User: The target is the hydrogenase maturation factor HypA from Verrucomicrobiota: MHEVGIMESALAAISQQAGTHGATRVARIVLRIGALSGVDVEALRFAYDALTPGTIAADAVLEIQSVPARAHCGQCDTDFGATGGFILTCPRCRAFSSDIRAGRELDIARLEFPVLP

The starting nanobody, numbered sequentially along its chain, is: QVQLVETGGGLVQPGGSLRLSCTASGFTSLYSLSHWVRQAPGKGLEWLSGIFDNSGRAFYADSVKGRFTISRDNAKNTLYLQMNSLQPDDTAVYFCAKNVYPGMGTAEDYWGQGTQVTVSS

Predicted complex (target, then binder):
Amino acid sequence: MHEVGIMESALAAISQQAGTHGATRVARIVLRIGALSGVDVEALRFAYDALTPGTIAADAVLEIQSVPARAHCGQCDTDFGATGGFILTCPRCRAFSSDIRAGRELDIARLEFPVLP
Amino acid sequence: QVQLVETGGGLVQPGGSLRLSCTASGFTSLYSLSHWVRQAPGKGLEWLSGIFDNSGRAFYADSVKGRFTISRDNAKNTLYLQMNSLQPDDTAVYFCAKNVYPGMGTAEDYWGQGTQVTVSS
């Protein structure tokens, strides 16, 4: 499953960053998931629940922020949102835009660590 | 080495059909979106169709809706474009492209070299 591999990659990055901060547990994970990534959020949550037991993220709250697609039309010098969520054709001049301003996110926006005693 | 290779282009009469293939090799990533784009002589790029690799959900530009069908075979790492009812203004170089996620982070964009489709009597 596509989302299992994505979550494995995220947890590896989370573990590395937690180690840099000297943390042994994570309290909250905030992910940004762009509409153009093709990631199924529900499948991603399922993968999270399956992969986190026995890790530093075992009790962490998962927050997923969905990011809608936006592009810039250089011909019209204007931003536009994707028609139907995925079509990056400028509504004014009908040109394809490769200038994606949002919607390609697949990253860790924030980690929160527990307060140490 | 990451590579996309298109095949299946050629000369066809108006009203005819062609099936383009795009074979991907060297990918080690969790890819998300595959698509077809064309460039007619003297014109800019035109996006035609896209498909999400995980779900198979496909979407189409209005100019080709009903005539073109995108599909993929993930086991063979191959993307297809079935083109029916071809007309002279479908004449173009057709490119496949992939937005690939090597892990968490920014997608990487890859393009094939293109294959020529010519529709003429």

Reply: All structures and binding outcomes here are computed predictions, not measurements.

User: Explain what G105W does to the nanobody's binding.

Reply: It impairs predicted binding. In the binder's CDR3, G105 makes a backbone-to-backbone hydrogen bond with target L106. With tryptophan there is no reliable pose, possibly because such a close approach leaves no room for a large ring. The start remains the running best.

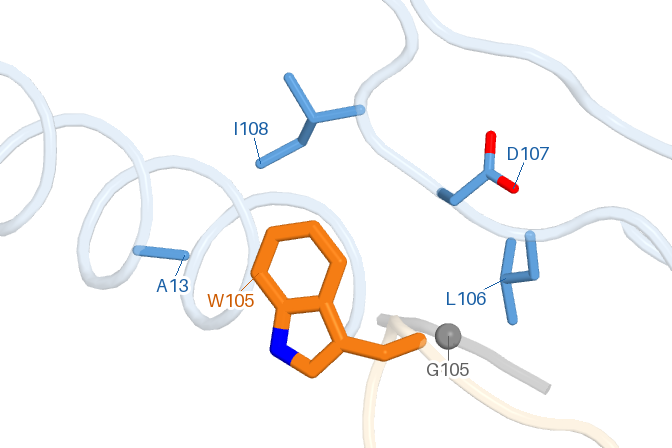
G105W near target L106, D107 and I108, with the old side chain gray, the new one orange and target residues blue. Dashes in these pictures mark polar contacts in a single prediction; the text counts only contacts that most of the models share.

User: I only have budget for variants that improve binding. Does S32G qualify?

Reply: It qualifies; predicted binding goes up. S32 in CDR1 rests against target S37 and hydrogen-bonds to its backbone. Glycine only grazes S37, while binder framework residue W111 gains contact with target F96. Removing the side chain may let the binder settle better, outweighing the lost bond. This becomes the running best.

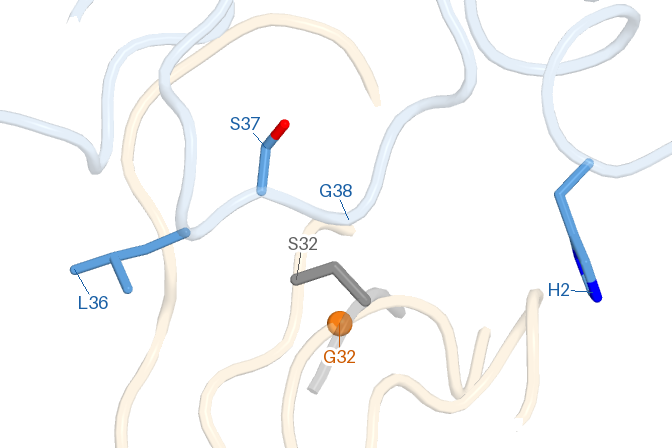
S32G beside target L36, S37 and G38.

User: Is binding preserved, improved, or reduced following Y31V+D53E+T106D?

Reply: Improved, in the prediction. In CDR1, valine meets target H2 and I6 as tyrosine does. Binder positions 53 in CDR2 and 106 in CDR3 have no consistent target contact before or after, and binder Y101 loses its packing against target R104. The contacts don't explain the gain, but all three changes carry forward.

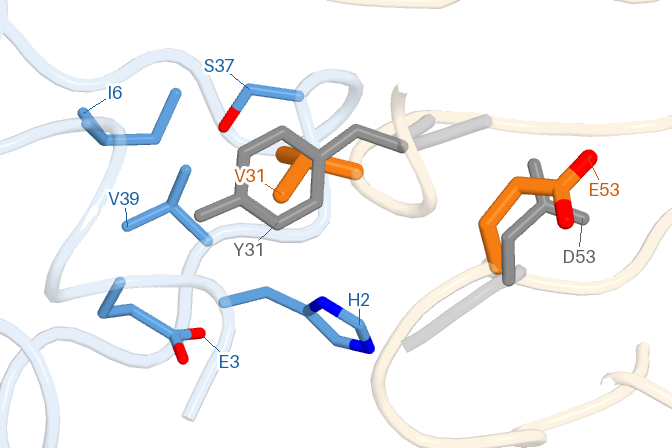
Y31V and D53E with target H2, E3 and I6.

User: Briefly: L30N+N99L and binding?

Reply: The pair improves predicted binding. In CDR1, N30 keeps leucine's contact with target H2 and adds a hydrogen bond from its own backbone. In CDR3, N99 merely brushes target R104, whereas L99 nestles against the hydrophobic target residues L36 and I100.

Binder H35 and L45 also engage target F96, though the salt bridge from binder D109 to target R104 goes. Better burial of nonpolar surface plausibly helps, but neither change can be credited alone. Both join the running best.

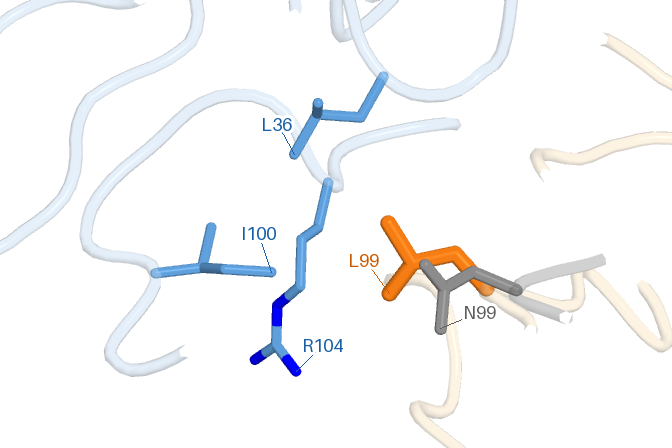
N99L among target L36, I100 and R104.

User: With G32T+L33V, is binding tightened or loosened?

Reply: Loosened greatly, by the look of the prediction. In CDR1, threonine replaces glycine's faint contacts with a hydrogen bond to the target S37 backbone, and valine sits against target F86, which leucine only skims. However, binder V31, H35 and F52 lose their packing on target I6, F96 and S37, respectively. As with serine, a side chain at binder position 32 may hinder seating, though L33V could contribute. Neither is kept.

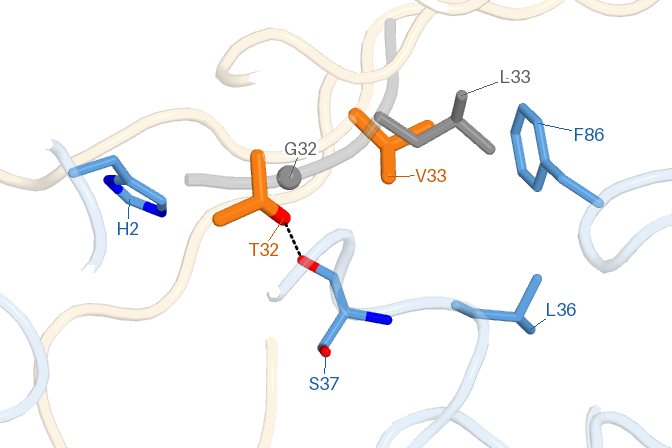
G32T+L33V near target L36, S37 and F86.

User: Does the V31Y+M104F+D106N variant retain less affinity than the running best?

Reply: Yes, it is predicted to retain less, so it is set aside. Binder Y31 adds target M1 to the I6 contact. In CDR3, F104 keeps methionine's partners, reaches target I108 and gains a backbone hydrogen bond to target S9, while N106 removes a negative charge near target D107. These look like gains, and it is unclear whether binder L99 losing target I100 accounts for the drop.

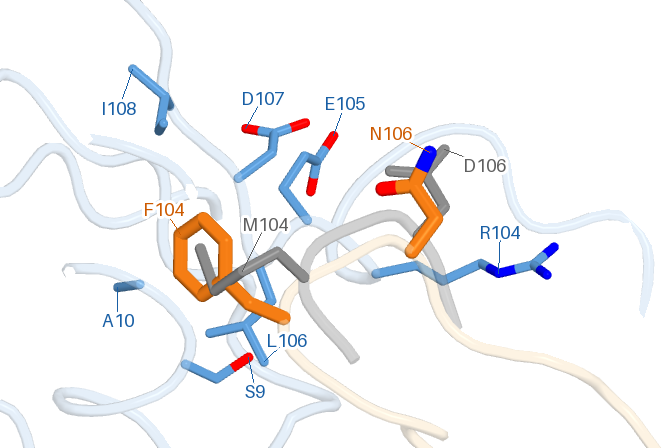
M104F and D106N with target S9, A10, D107 and I108.

User: Explain what V31N does to binding.

Reply: It impairs modelled binding. Valine lies against target I6, whereas asparagine hardly reaches I6 or H2, and binder L99 comes away from target L36 and I100. A polar amide is probably a poor partner for isoleucine. The running best keeps V31.

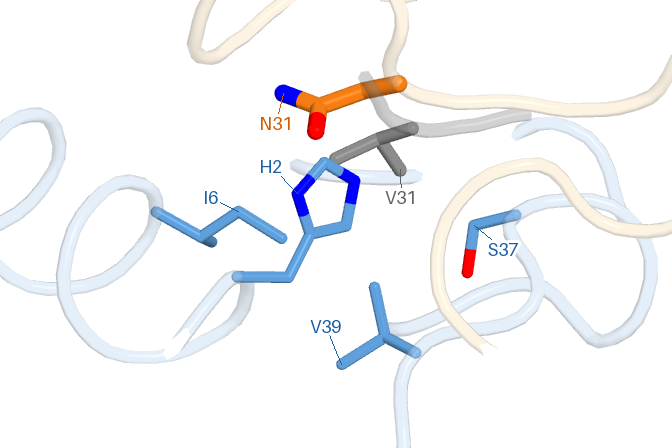
V31N beside target H2 and I6.

User: Does F59I+Y101R+M104L qualify for my budget?

Reply: It doesn't; predicted binding goes down sharply. I59 in CDR2 still meets target F86. In CDR3, R101 adds a hydrogen bond to the target S37 backbone but lacks tyrosine's packing against target R104. Binder L104 only grazes target L106, where methionine spans S9, A10, L106 and D107. The pose also shifts. Branched leucine may lack methionine's reach, but this step cannot separate the three changes, and none is kept.

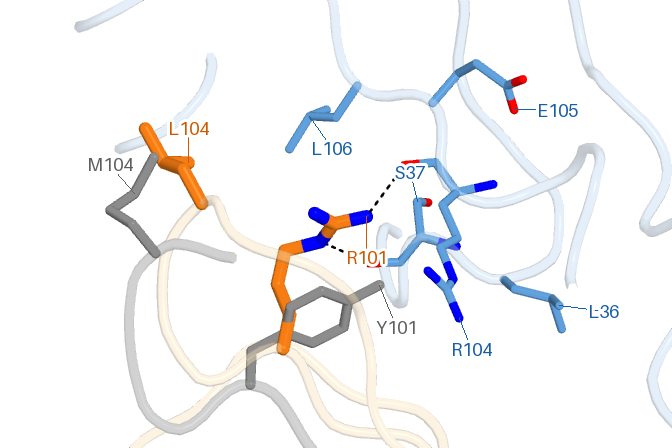
Y101R and M104L near target S37, R104 and L106, with the old binder laid onto the new pose.

User: Is binding preserved, improved, or reduced following N54G+D106P?

Reply: Reduced, as computed. N54 in CDR2 touches target H2 and hydrogen-bonds to E3 and the G38 backbone; glycine keeps only a trace of the H2 contact. Proline removes the like charge near target D107, but neighboring binder A107 loses its backbone hydrogen bond to target R104. Either the missing amide or a stiffer CDR3 could be responsible. The running best stands.

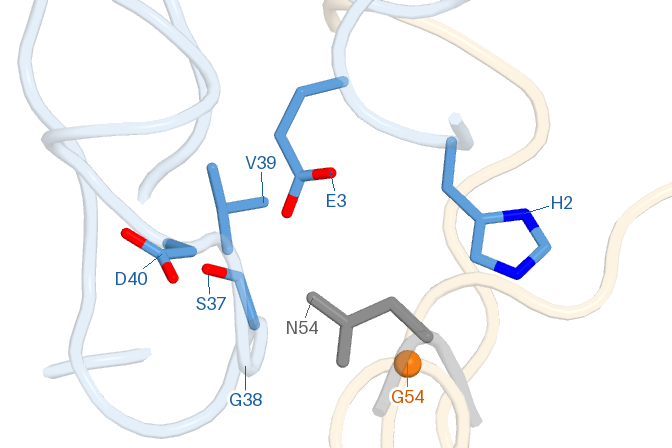
N54G near target H2, E3 and G38.

User: Briefly: L99H+D109K and binding?

Reply: The pair severely impairs predicted binding and is dropped. In the running best, binder L99 lies against target L36 and I100, and binder D109 skims target S98. The variant has no dependable pose, so its contacts cannot be read. A polar ring at a hydrophobic patch, or a positive charge near target R104, might be the cause.

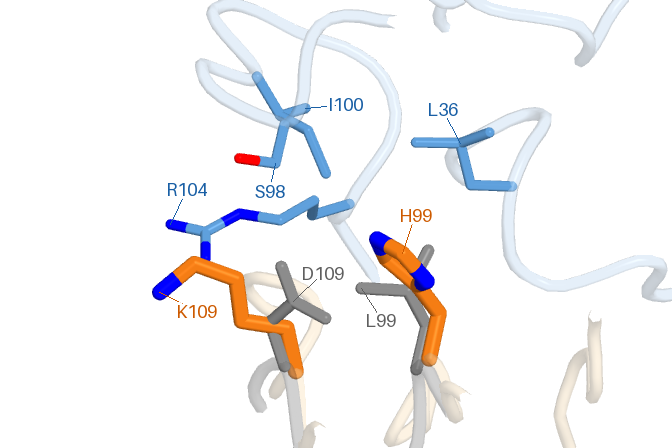
L99H+D109K near target L36, S98, I100 and R104, with the variant laid onto the earlier design's pose.

User: With L33F, is binding tightened or loosened?

Reply: Loosened, going by the prediction. This CDR1 leucine lightly touches target L36 and F86, while phenylalanine packs against F86. Aromatic rings often pair well, so the contacts leave the decline unexplained. The binder keeps L33.

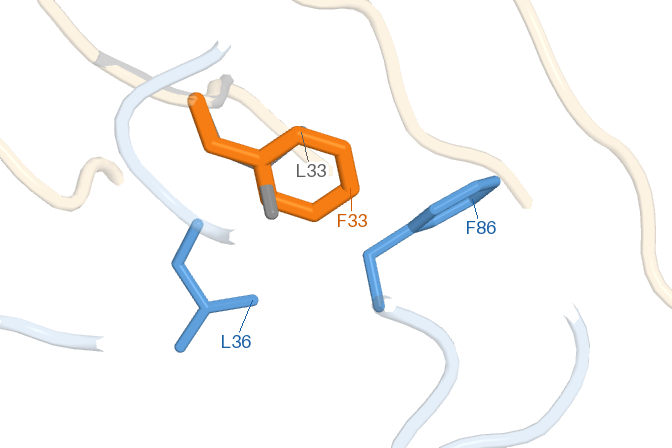
L33F beside target L36 and F86.

User: Does L99F+Y101R+G105E retain less affinity than the running best?

Reply: Yes, it is predicted to retain far less. Binder F99 leaves target L36 and I100 for S37, G38 and R104. Binder R101 reaches target I6 but no longer packs against R104, and binder E105 lacks glycine's backbone bond to target L106. The pose shifts, pulling binder H35 and V37 off target F96. Together these CDR3 changes seem to unseat the loop, and none carries forward.

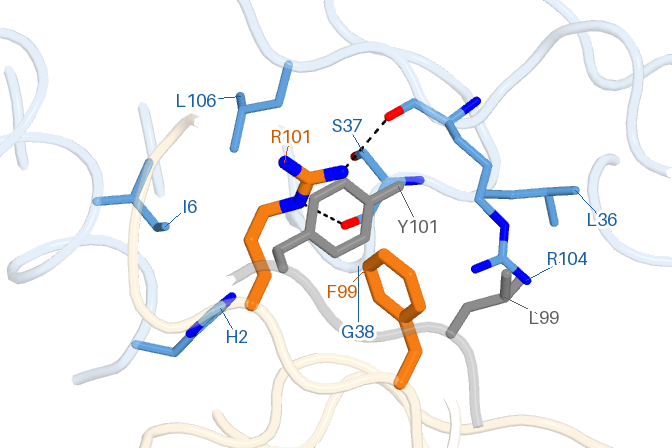
Y101R and L99F among target I6, S37, G38, R104 and L106.

User: Explain what N54H+F59W+G103I does to binding.

Reply: It strongly impairs computed binding. In CDR2, H54 keeps asparagine's hydrogen bonds to target E3 and G38, and W59 still meets target F86. In CDR3, I103 contacts target S9, where glycine just brushes target L106. The contacts offer no clear reason, though three larger side chains might strain the loops. The running best is unchanged.

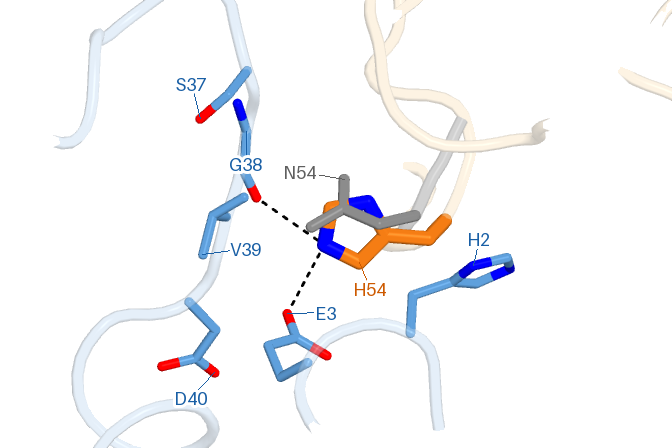
N54H with target H2, E3 and G38.

User: Does L33S+L99W+Y101T earn a place in my budget?

Reply: It doesn't; predicted binding falls steeply. Binder S33 trades faint contacts with target L36 and F86 for one with G38. Binder W99 keeps target L36 but loses I100. Binder T101 touches target L106 and bonds to the S37 backbone, but gives up tyrosine's hold on R104. Poorer coverage of these target residues may explain the fall, with no single change isolated. All three are left behind.

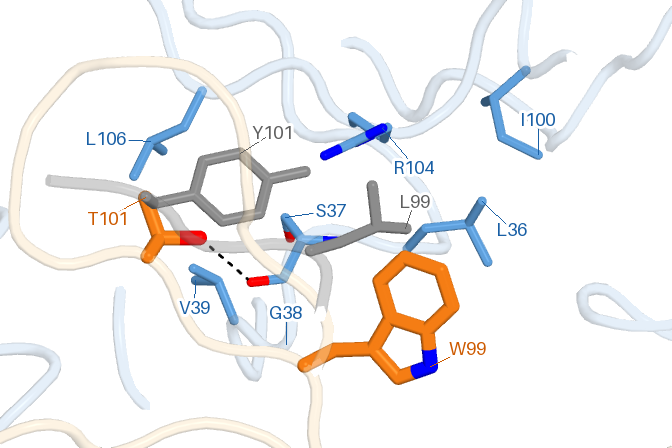
Y101T and L99W near target L36, S37, I100, R104 and L106.

User: Is binding preserved, improved, or reduced following L99F alone?

Reply: Reduced, in the model. Phenylalanine keeps target L36 but exchanges I100 for R104, and binder A107 loses its contacts with that arginine. The salt bridge from binder D109 returns without making up the difference. Leucine's shape apparently suits this patch better than a broad ring, so it stays.

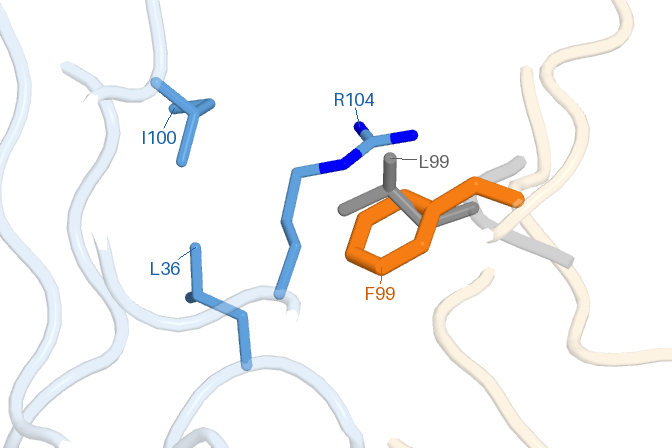
L99F among target L36, I100 and R104.

User: Briefly: F52V and binding?

Reply: It impairs predicted binding badly. F52 in CDR2 spans target L36, S37, G38 and F86. With valine, the binder adopts a different pose, placing this residue against target G5 and E8. That suggests the ring is an anchor that valine is too small to replace. The binder keeps F52.

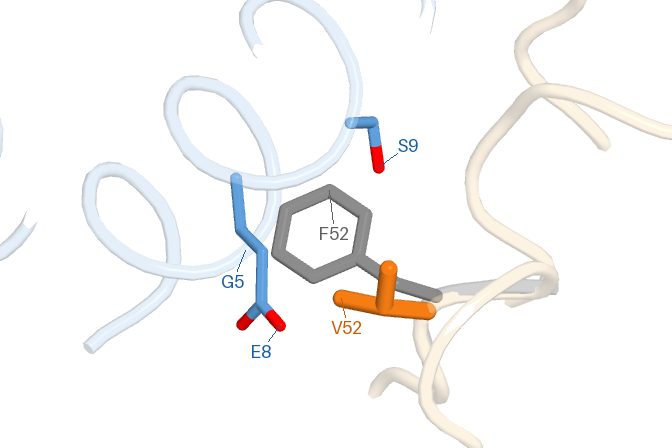
F52V near target G5, E8 and S9, with the old binder laid onto the new pose.

User: With D106N alone, is binding tightened or loosened?

Reply: Seemingly neither, as modelled. Asparagine removes the negative charge close to target D107 and leans on target R104, so that repulsion appears to cost little. This also suggests that the loss with V31Y+M104F+D106N involves one or both of the other changes. The running best keeps D106.

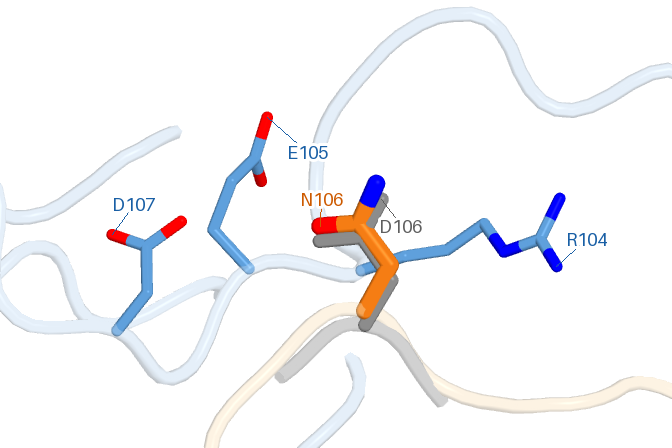
D106N beside target R104, E105 and D107.

User: Does the F59Y variant retain less affinity than the running best?

Reply: No, it is predicted to hold more. Both rings rest against target F86, and binder W111 gains contact with target S98. Tyrosine preserves the aromatic contact in CDR2, and its hydroxyl may suit a partly exposed position, though no new hydrogen bond accounts for the gain. This becomes the running best.

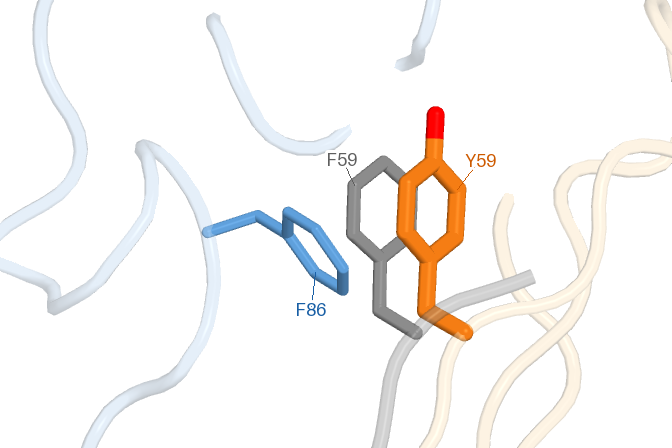
F59Y beside target F86.

User: Explain what V31F does to binding.

Reply: It leaves predicted binding about unchanged. Phenylalanine keeps target I6 and adds V39. Binder Y101 gains a hydrogen bond to the target S37 backbone, while binder N30 loses its bond to target H2. The position seems to accept hydrophobic side chains of different sizes, and the binder stays with V31.

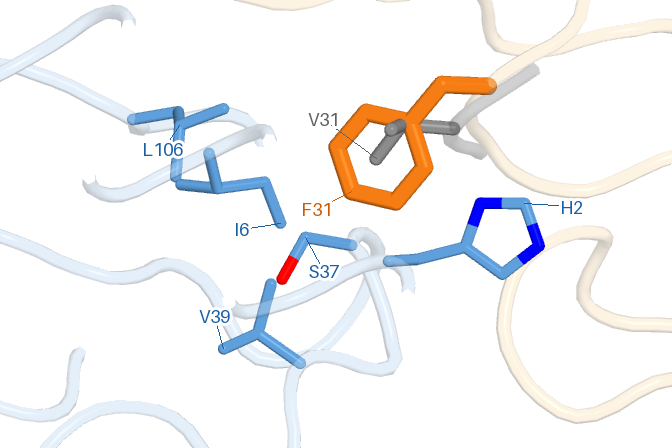
V31F near target H2, I6 and V39.

User: Which design is best overall?

Reply: The variant carrying L30N+Y31V+S32G+D53E+F59Y+N99L+T106D, which has a confidently modelled interface and is predicted to bind far better than the start: QVQLVETGGGLVQPGGSLRLSCTASGFTSNVGLSHWVRQAPGKGLEWLSGIFENSGRAYYADSVKGRFTISRDNAKNTLYLQMNSLQPDDTAVYFCAKLVYPGMGDAEDYWGQGTQVTVSS

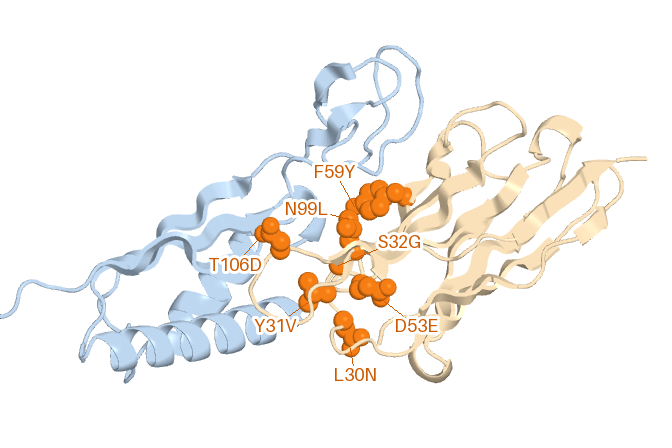
The final complex, with the target pale blue, the binder pale orange and side chains that differ from the start as orange spheres.

User: What does this target want from a binder?

Reply: The predictions favor well-fitted hydrophobic contacts: binder F52 across target L36 to G38 and F86, binder Y59 on F86, binder L99 against L36 and I100, and valine or phenylalanine at binder position 31 against I6. Binder H35, V37, L45, W47 and W111 gather around target F96, although no step varies them.

They also favor glycine at binder positions 32 and 105, probably for close approach. The best design keeps N54 bonding to target E3 and G38, Y101 against target R104 and L106, and flexible M104 across target S9 and A10, though the evidence for these three comes from combined changes.

They disfavor shrinking binder F52 to valine, asparagine at 31, phenylalanine at 33 or 99, and bulk at 105. An extra hydrogen bond or salt bridge is no assurance of better predicted binding, especially when hydrophobic packing is lost elsewhere.